# A nanobody against a Phycisphaerae DNA-binding protein

A single tryptophan appears in this DNA-binding protein from Phycisphaerae, and it sits in the site our nanobody addresses, among leucines, valines and charged helical residues. Every structure and binding outcome here is a computational prediction, and none comes from an assay.

Target sequence: MIEENKKPLYLGAMARCLRVPATWLRAEADAGRIPHLRAGSALLFDPEVVERIVLDRLRESSTRTKGGDE

Starting nanobody: QVQLVESGGGPVEAGGSLRLSCAASGRTSGVLIRAWFRQAPGKEREFLSVLSWRGNLASIADSVKGRFTMSRDPAKITVYLQMNGLKPEDTAVYYCAAARTIYFLGGSFQDAISDWGQGTQVTVSS

In silico complex, binder last:
Amino acid sequence: MIEENKKPLYLGAMARCLRVPATWLRAEADAGRIPHLRAGSALLFDPEVVERIVLDRLRESSTRTKGGDE
Amino acid sequence: QVQLVESGGGPVEAGGSLRLSCAASGRTSGVLIRAWFRQAPGKEREFLSVLSWRGNLASIADSVKGRFTMSRDPAKITVYLQMNGLKPEDTAVYYCAAARTIYFLGGSFQDAISDWGQGTQVTVSS
């Protein structure tokens, strides 16, 4: 879609974009580790915001993997 | 399986620039994340950059931020690492990498890499 990065995604669609189990994504959202909005019982995700968070987590995992110290 | 082939390495003078390329072939539709790492002699492999599945956002290691940028061609087959202001400490073998998911538990992104290229040598003199 021509404005795909502006559309919020429901849990299933967001999980499919990330290629993660939807149950994992829900757990991350419930824990506050992945930003989302609640609309009633549904979770909505901004794909651009989620993308930024995920990339930064990947970078941080790669630069902090030395057990917390050198 | 995905085959990754780096190119564009070689000798370069300090202060110079290089652009590395990494072409992907095989089951490329299964690749979600492309990244660059490097390994200097006697050191552990070091993360440099990761590019989002949409190719519009990158996360760059602090050690090279402002000097290195990562991008992808419109066909989504080749990723690039533009390296400016090169220094002797940038001398290393540079690897491109691919991951099929961002789903990893308790480990580093390096552990989630499913495919590595053979590497290309960058040697920065002076």

Numbering runs sequentially along each chain, without an antibody scheme. Every change is to the binder, and each step starts from and is compared with the current lead.

## CDR3 and the patch around target Trp24

If the binder carried Ile102→Thr and Ser108→Thr, would its binding get stronger? Prediction: no, it would stay about the same.

In CDR3, Ile102 rests against target Leu18, Val20, Trp24, Val54 and Leu58. Threonine keeps only the Val54 packing but adds hydrogen bonds to the Leu18 backbone, while Thr108 settles against target Ser61. Gains and losses may cancel, and neither change is kept.

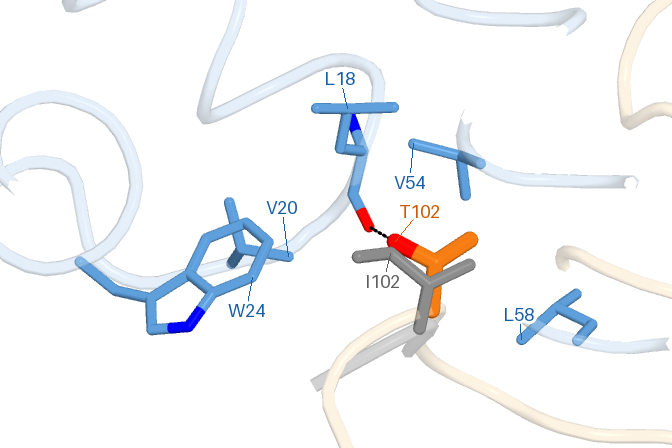
Ile102→Thr near target Leu18, Trp24 and Val54, with the old side chain gray, the new one orange and target residues blue. Dashes in these pictures mark polar contacts in a single prediction; the text goes by what most predictions agree on, which may be fewer bonds.

Is complex formation favoured or disfavoured by Arg100→Asp with Ile102→Met? Prediction: favoured.

Met102 packs against target Leu18 and Val54 and gains a backbone-to-backbone hydrogen bond with Leu18. Position 100 only grazes target Arg19 either way, though replacing its positive charge could ease repulsion. We cannot divide the credit, and both changes enter the current lead.

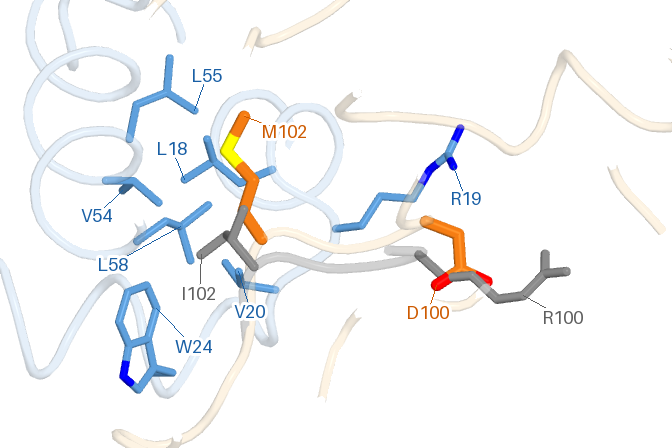
Ile102→Met and Arg100→Asp, with target Leu18, Arg19 and Val54.

## Polar contacts at target Glu51 and Arg19

Should we expect Ser52→Ala to leave binding intact, or change it? Prediction: change it, for the worse.

Alanine preserves this CDR2 position's contact with target Leu55 but has no hydroxyl to bond with target Glu51. Binder Ser29 also loses its backbone bond to target Arg19. This single change suggests that the hydroxyl matters, so serine stays.

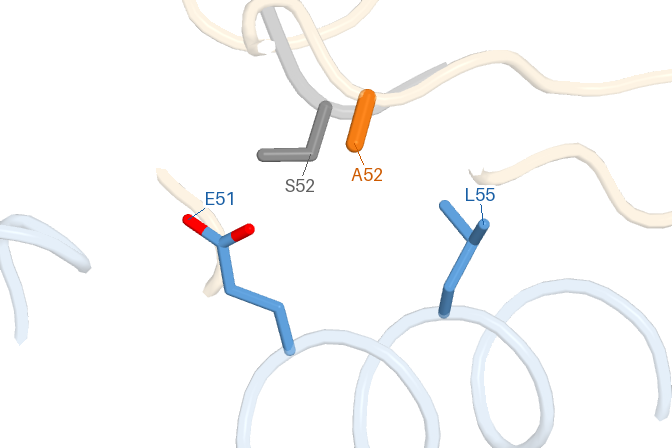
Ser52→Ala beside target Glu51 and Leu55.

Is the variant with Thr101→Asp and Tyr103→Glu likely to gain or lose affinity? Prediction: likely to lose it.

Asp101 drops threonine's hydrogen bond to the target Arg19 backbone. Tyr103 lies across target Val20, Pro21 and Trp24, whereas glutamate finds no lasting contact, plausibly because a charge suits this nonpolar surface poorly. Binder Ser52 also lets go of target Glu51. The pair is discarded.

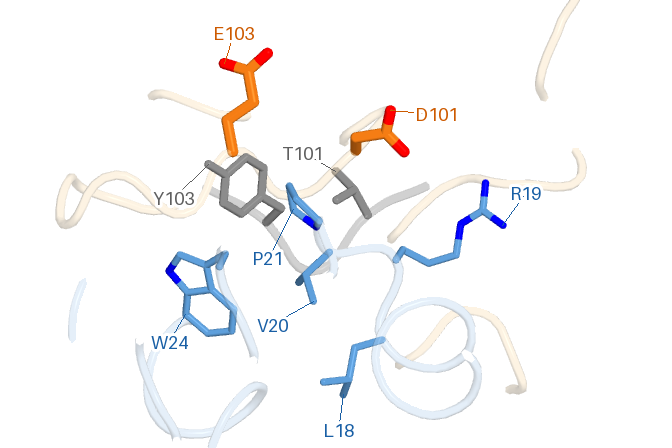
Tyr103→Glu and Thr101→Asp, with target Arg19, Val20, Pro21 and Trp24.

Is the variant with Ala58→Asn and Thr101→Ser a stronger binder? Prediction: no, a much weaker one.

In the current lead, Ala58 of CDR2 skims target Leu55 and Thr101 bonds to the target Arg19 backbone. The variant cannot be placed reliably on the target, so contacts cannot explain the drop. Neither change survives.

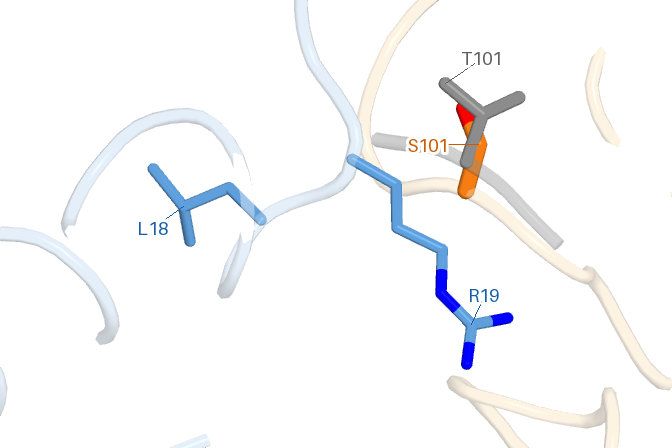
Thr101→Ser near target Leu18 and Arg19.

## CDR3 at target Ser61

Would Gly107→Pro make binding stronger? Prediction: no, it would weaken instead.

Gly107 hardly reaches target Ser61. Proline gains a backbone hydrogen bond there, but binder Phe109 loses its own bond to the same serine. Proline's rigid ring may bend the loop unfavourably, and glycine remains.

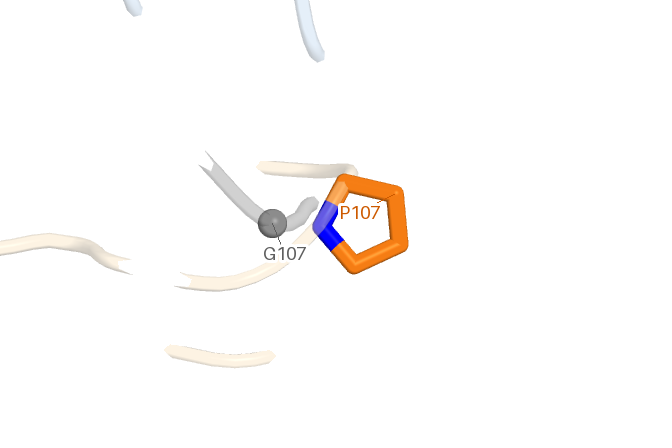
Gly107→Pro, with no target residue near enough to be drawn.

Do Gly107→Tyr and Phe109→Tyr together favour or disfavour the complex? Prediction: they strongly disfavour it.

Phe109 normally leans on target Leu58 and bonds through its backbone to target Ser61. The variant has no trustworthy binding orientation. A bulky ring replacing glycine, or a new hydroxyl beside leucine, could be responsible. Both changes are dropped.

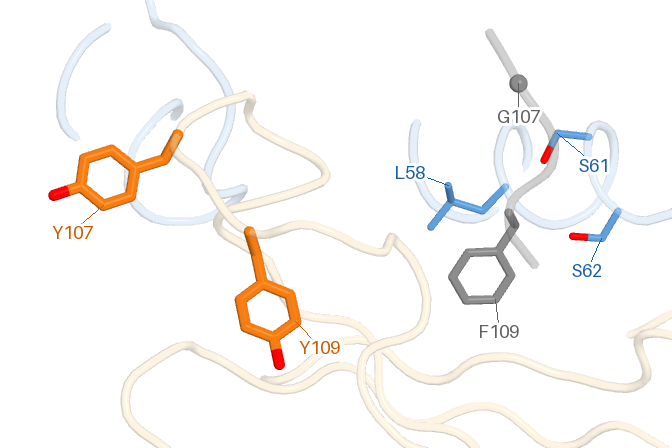
Phe109→Tyr and Gly107→Tyr, laid onto the earlier design's pose, with target Leu58, Ser61 and Ser62.

## The charged helix and the Trp24 surface

Should we expect Leu57→Gln with Asp100→Gln to alter binding? Prediction: yes, for the worse.

Leu57 in CDR2 lies against target Glu51, Arg52 and Leu55. Glutamine keeps the Arg52 packing and hydrogen-bonds to Glu51, Arg52 and the Glu48 backbone, while Gln100 gains a backbone bond to target Arg19. Exposed hydrogen bonds compete with water, so they may not repay the lost packing or negative charge. The current lead stands.

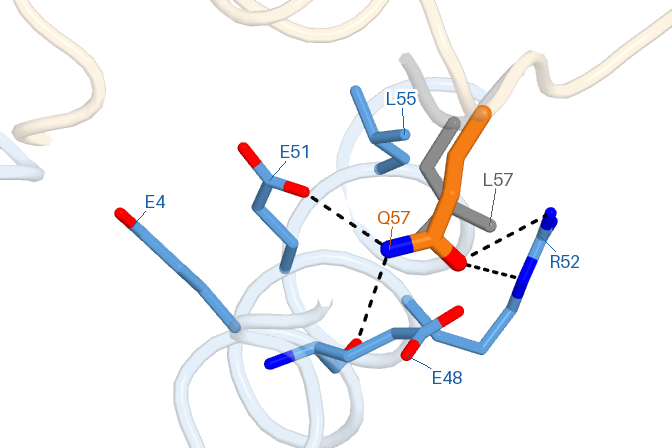
Leu57→Gln among target Glu48, Glu51, Arg52 and Leu55.

Are Gly55→Ser and Tyr103→Met likely to raise or lower affinity? Prediction: likely to raise it.

Where glycine only brushes target Glu51, binder Ser55 gives it another hydrogen bond from CDR2. Met103 covers target Val20, Pro21 and Trp24 as tyrosine does. Both changes join the current lead.

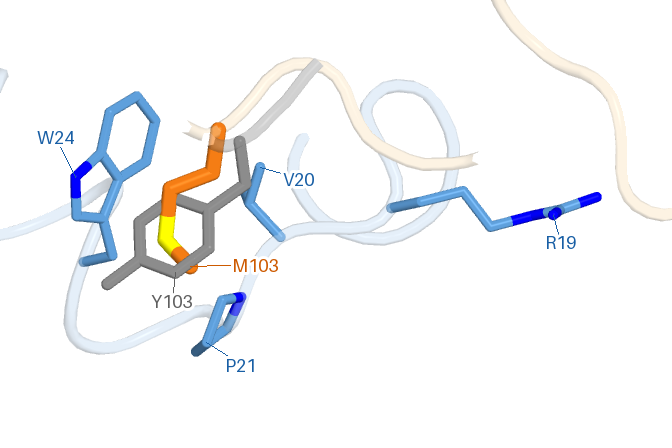
Tyr103→Met against target Val20, Pro21 and Trp24.

Is the variant with Met103→Tyr and Ser114→Asp a stronger binder? Prediction: no, it binds about as well.

Tyrosine covers the same target surface, and position 114 makes no stable contact in either form. This hints that binder Ser55 supplied the previous gain, although Asp114 clouds the comparison. We keep Met103 and Ser114.

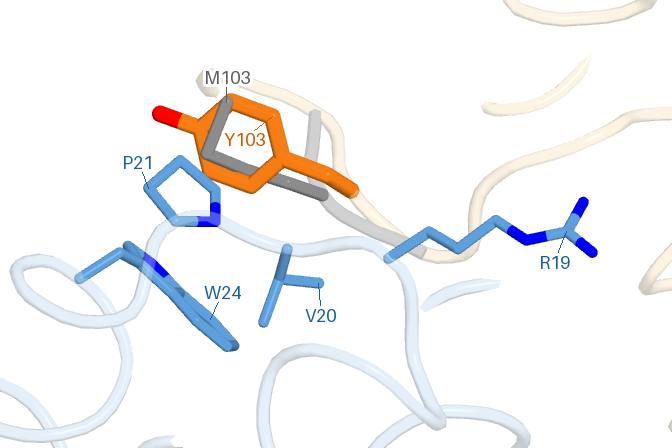
Met103→Tyr beside target Val20, Pro21 and Trp24.

## The target's Arg19 loop and the helix around Leu55

If the binder carried Leu32→Ile and Ser59→Met, would it hold the target more tightly? Prediction: no, binding would weaken.

In CDR1, isoleucine retains leucine's contacts with target Leu18 and Arg19, though binder Gly30 loses its backbone bond to Arg19. In CDR2, Met59 packs more widely but forfeits serine's hydrogen bonds to target Asp56 and Arg59. Binder Lys65 also approaches the like-charged Arg59. The polar losses may outweigh the packing, and we discard the pair.

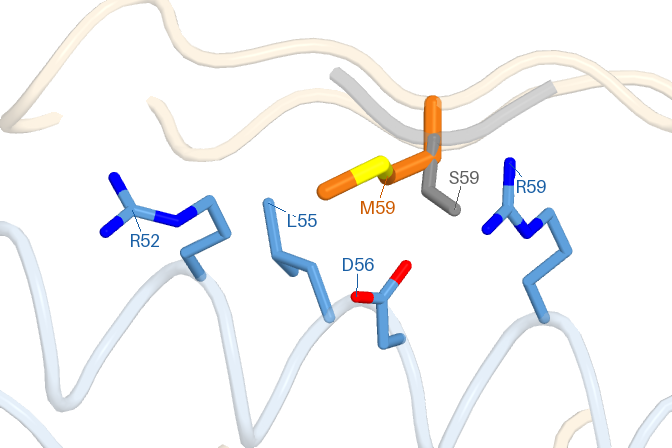
Ser59→Met with target Arg52, Leu55, Asp56 and Arg59.

Is the complex favoured or disfavoured by Ala58→Val with Thr101→Tyr? Prediction: neither; formation is essentially unaffected.

Val58 preserves the backbone bond that alanine now makes to target Arg52. Tyr101 gives up target Arg19 and merely grazes target Val20, while binder Met102 loses its hold on target Leu18. The contacts do not explain why this costs so little. The current lead is unchanged.

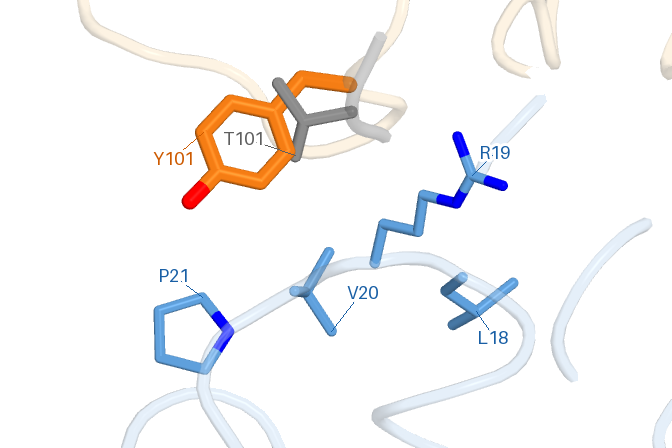
Thr101→Tyr near target Leu18, Arg19, Val20 and Pro21.

Should we expect Leu32→Phe and Phe109→Gln to leave binding intact? Prediction: no, they change it for the worse.

Phe32 still meets target Leu18 and Arg19, though binder Gly30 again loses its bond. Gln109 abandons both target Leu58 and Ser61. Binder Ile33 and Val50 pick up Leu58, but perhaps cannot replace the aromatic ring. Neither change is retained.

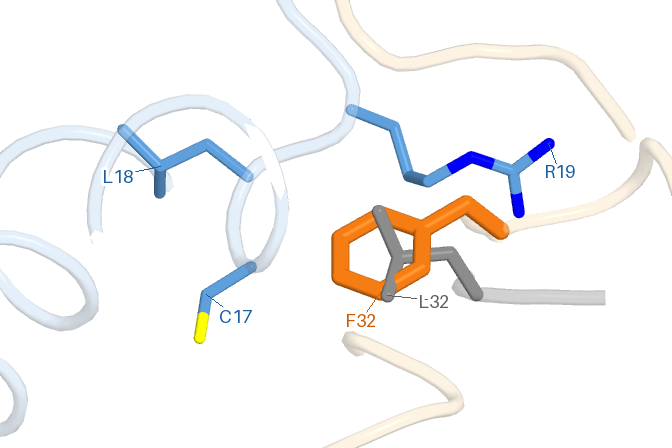
Leu32→Phe beside target Cys17, Leu18 and Arg19.

## Side-chain size along the target helix

Would a variant with Ser55→Lys and Leu57→Phe gain or lose affinity? Prediction: it would likely lose a great deal.

Lysine might seem a natural partner for target Glu51, yet it only packs there and on target Pro47, sacrificing serine's hydrogen bond. Phe57 trades Glu51 for target Leu55 while keeping target Arg52, and binder Phe109 loses its bond to target Ser61. The added bulk may shift the whole binder. Both changes are set aside.

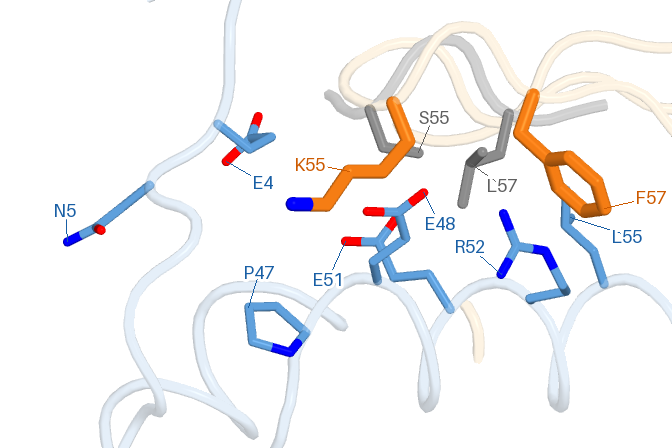
Leu57→Phe and Ser55→Lys, with target Pro47, Glu51, Arg52 and Leu55.

Do Ser52→Phe and Ser55→Asn make a stronger binder? Prediction: no, a far weaker one.

Asn55 still bonds to target Glu51, but Phe52 can only pack against it and target Leu55. Farther off, binder Phe104 and Phe109 lose contacts with target Ser61. As with alanine, losing the hydroxyl at 52 is a plausible cause, perhaps compounded here by crowding. Both serines stay.

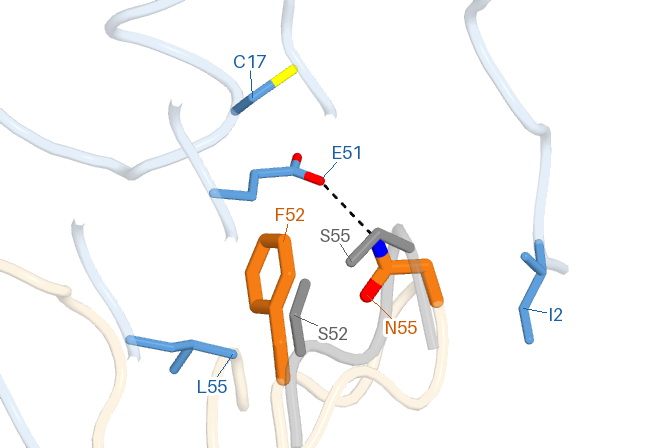
Ser52→Phe and Ser55→Asn near target Glu51 and Leu55.

If the binder carried Phe104→Leu, would its binding get stronger? Prediction: yes, it would.

Both side chains at this CDR3 position meet target Leu58 and Ser61, so the contacts do not reveal why. The smaller leucine may fit the helix more comfortably. The gain belongs to this change alone, and it is kept.

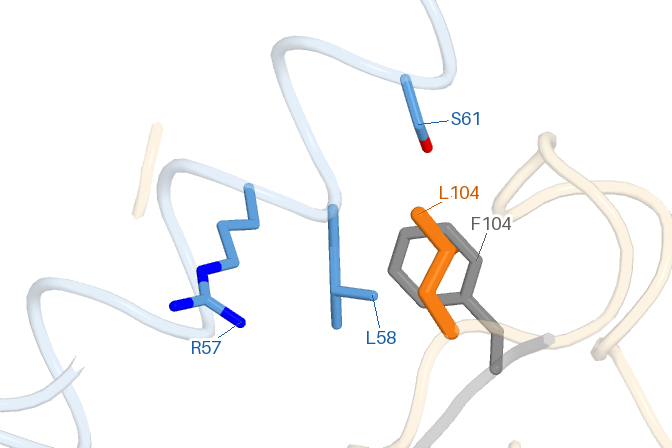
Phe104→Leu beside target Arg57, Leu58 and Ser61.

## What this target wants

The best design carries Gly55→Ser, Arg100→Asp, Ile102→Met, Tyr103→Met and Phe104→Leu. It is predicted to bind far better than the starting nanobody, with moderate confidence in the modelled interface.

Final sequence: QVQLVESGGGPVEAGGSLRLSCAASGRTSGVLIRAWFRQAPGKEREFLSVLSWRSNLASIADSVKGRFTMSRDPAKITVYLQMNGLKPEDTAVYYCAAADTMMLLGGSFQDAISDWGQGTQVTVSS

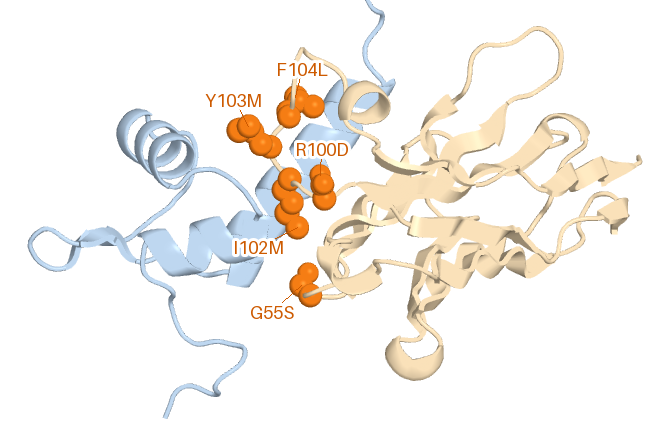
The whole final complex, with the target pale blue, the binder pale orange and side chains that differ from the start as orange spheres.

The predictions favour nonpolar cover from CDR3: Met102 against target Leu18 and Val54, methionine or tyrosine at 103 over target Val20, Pro21 and Trp24, and Leu104 and Phe109 on target Leu58. From CDR2 they favour small hydroxyl side chains, with Ser52 and Ser55 bonding to target Glu51, and Ser59 to target Asp56 and Arg59. Binder Leu32 and Leu57 are best left as they are, and Asp100 is favoured in company with Met102.

The predictions argue against removing the hydroxyl at binder position 52 or replacing Gly107 with proline. With less certainty, since these changes come in pairs, they also discourage an acid at 103, a polar replacement for Phe109, and bulky side chains facing target Glu51.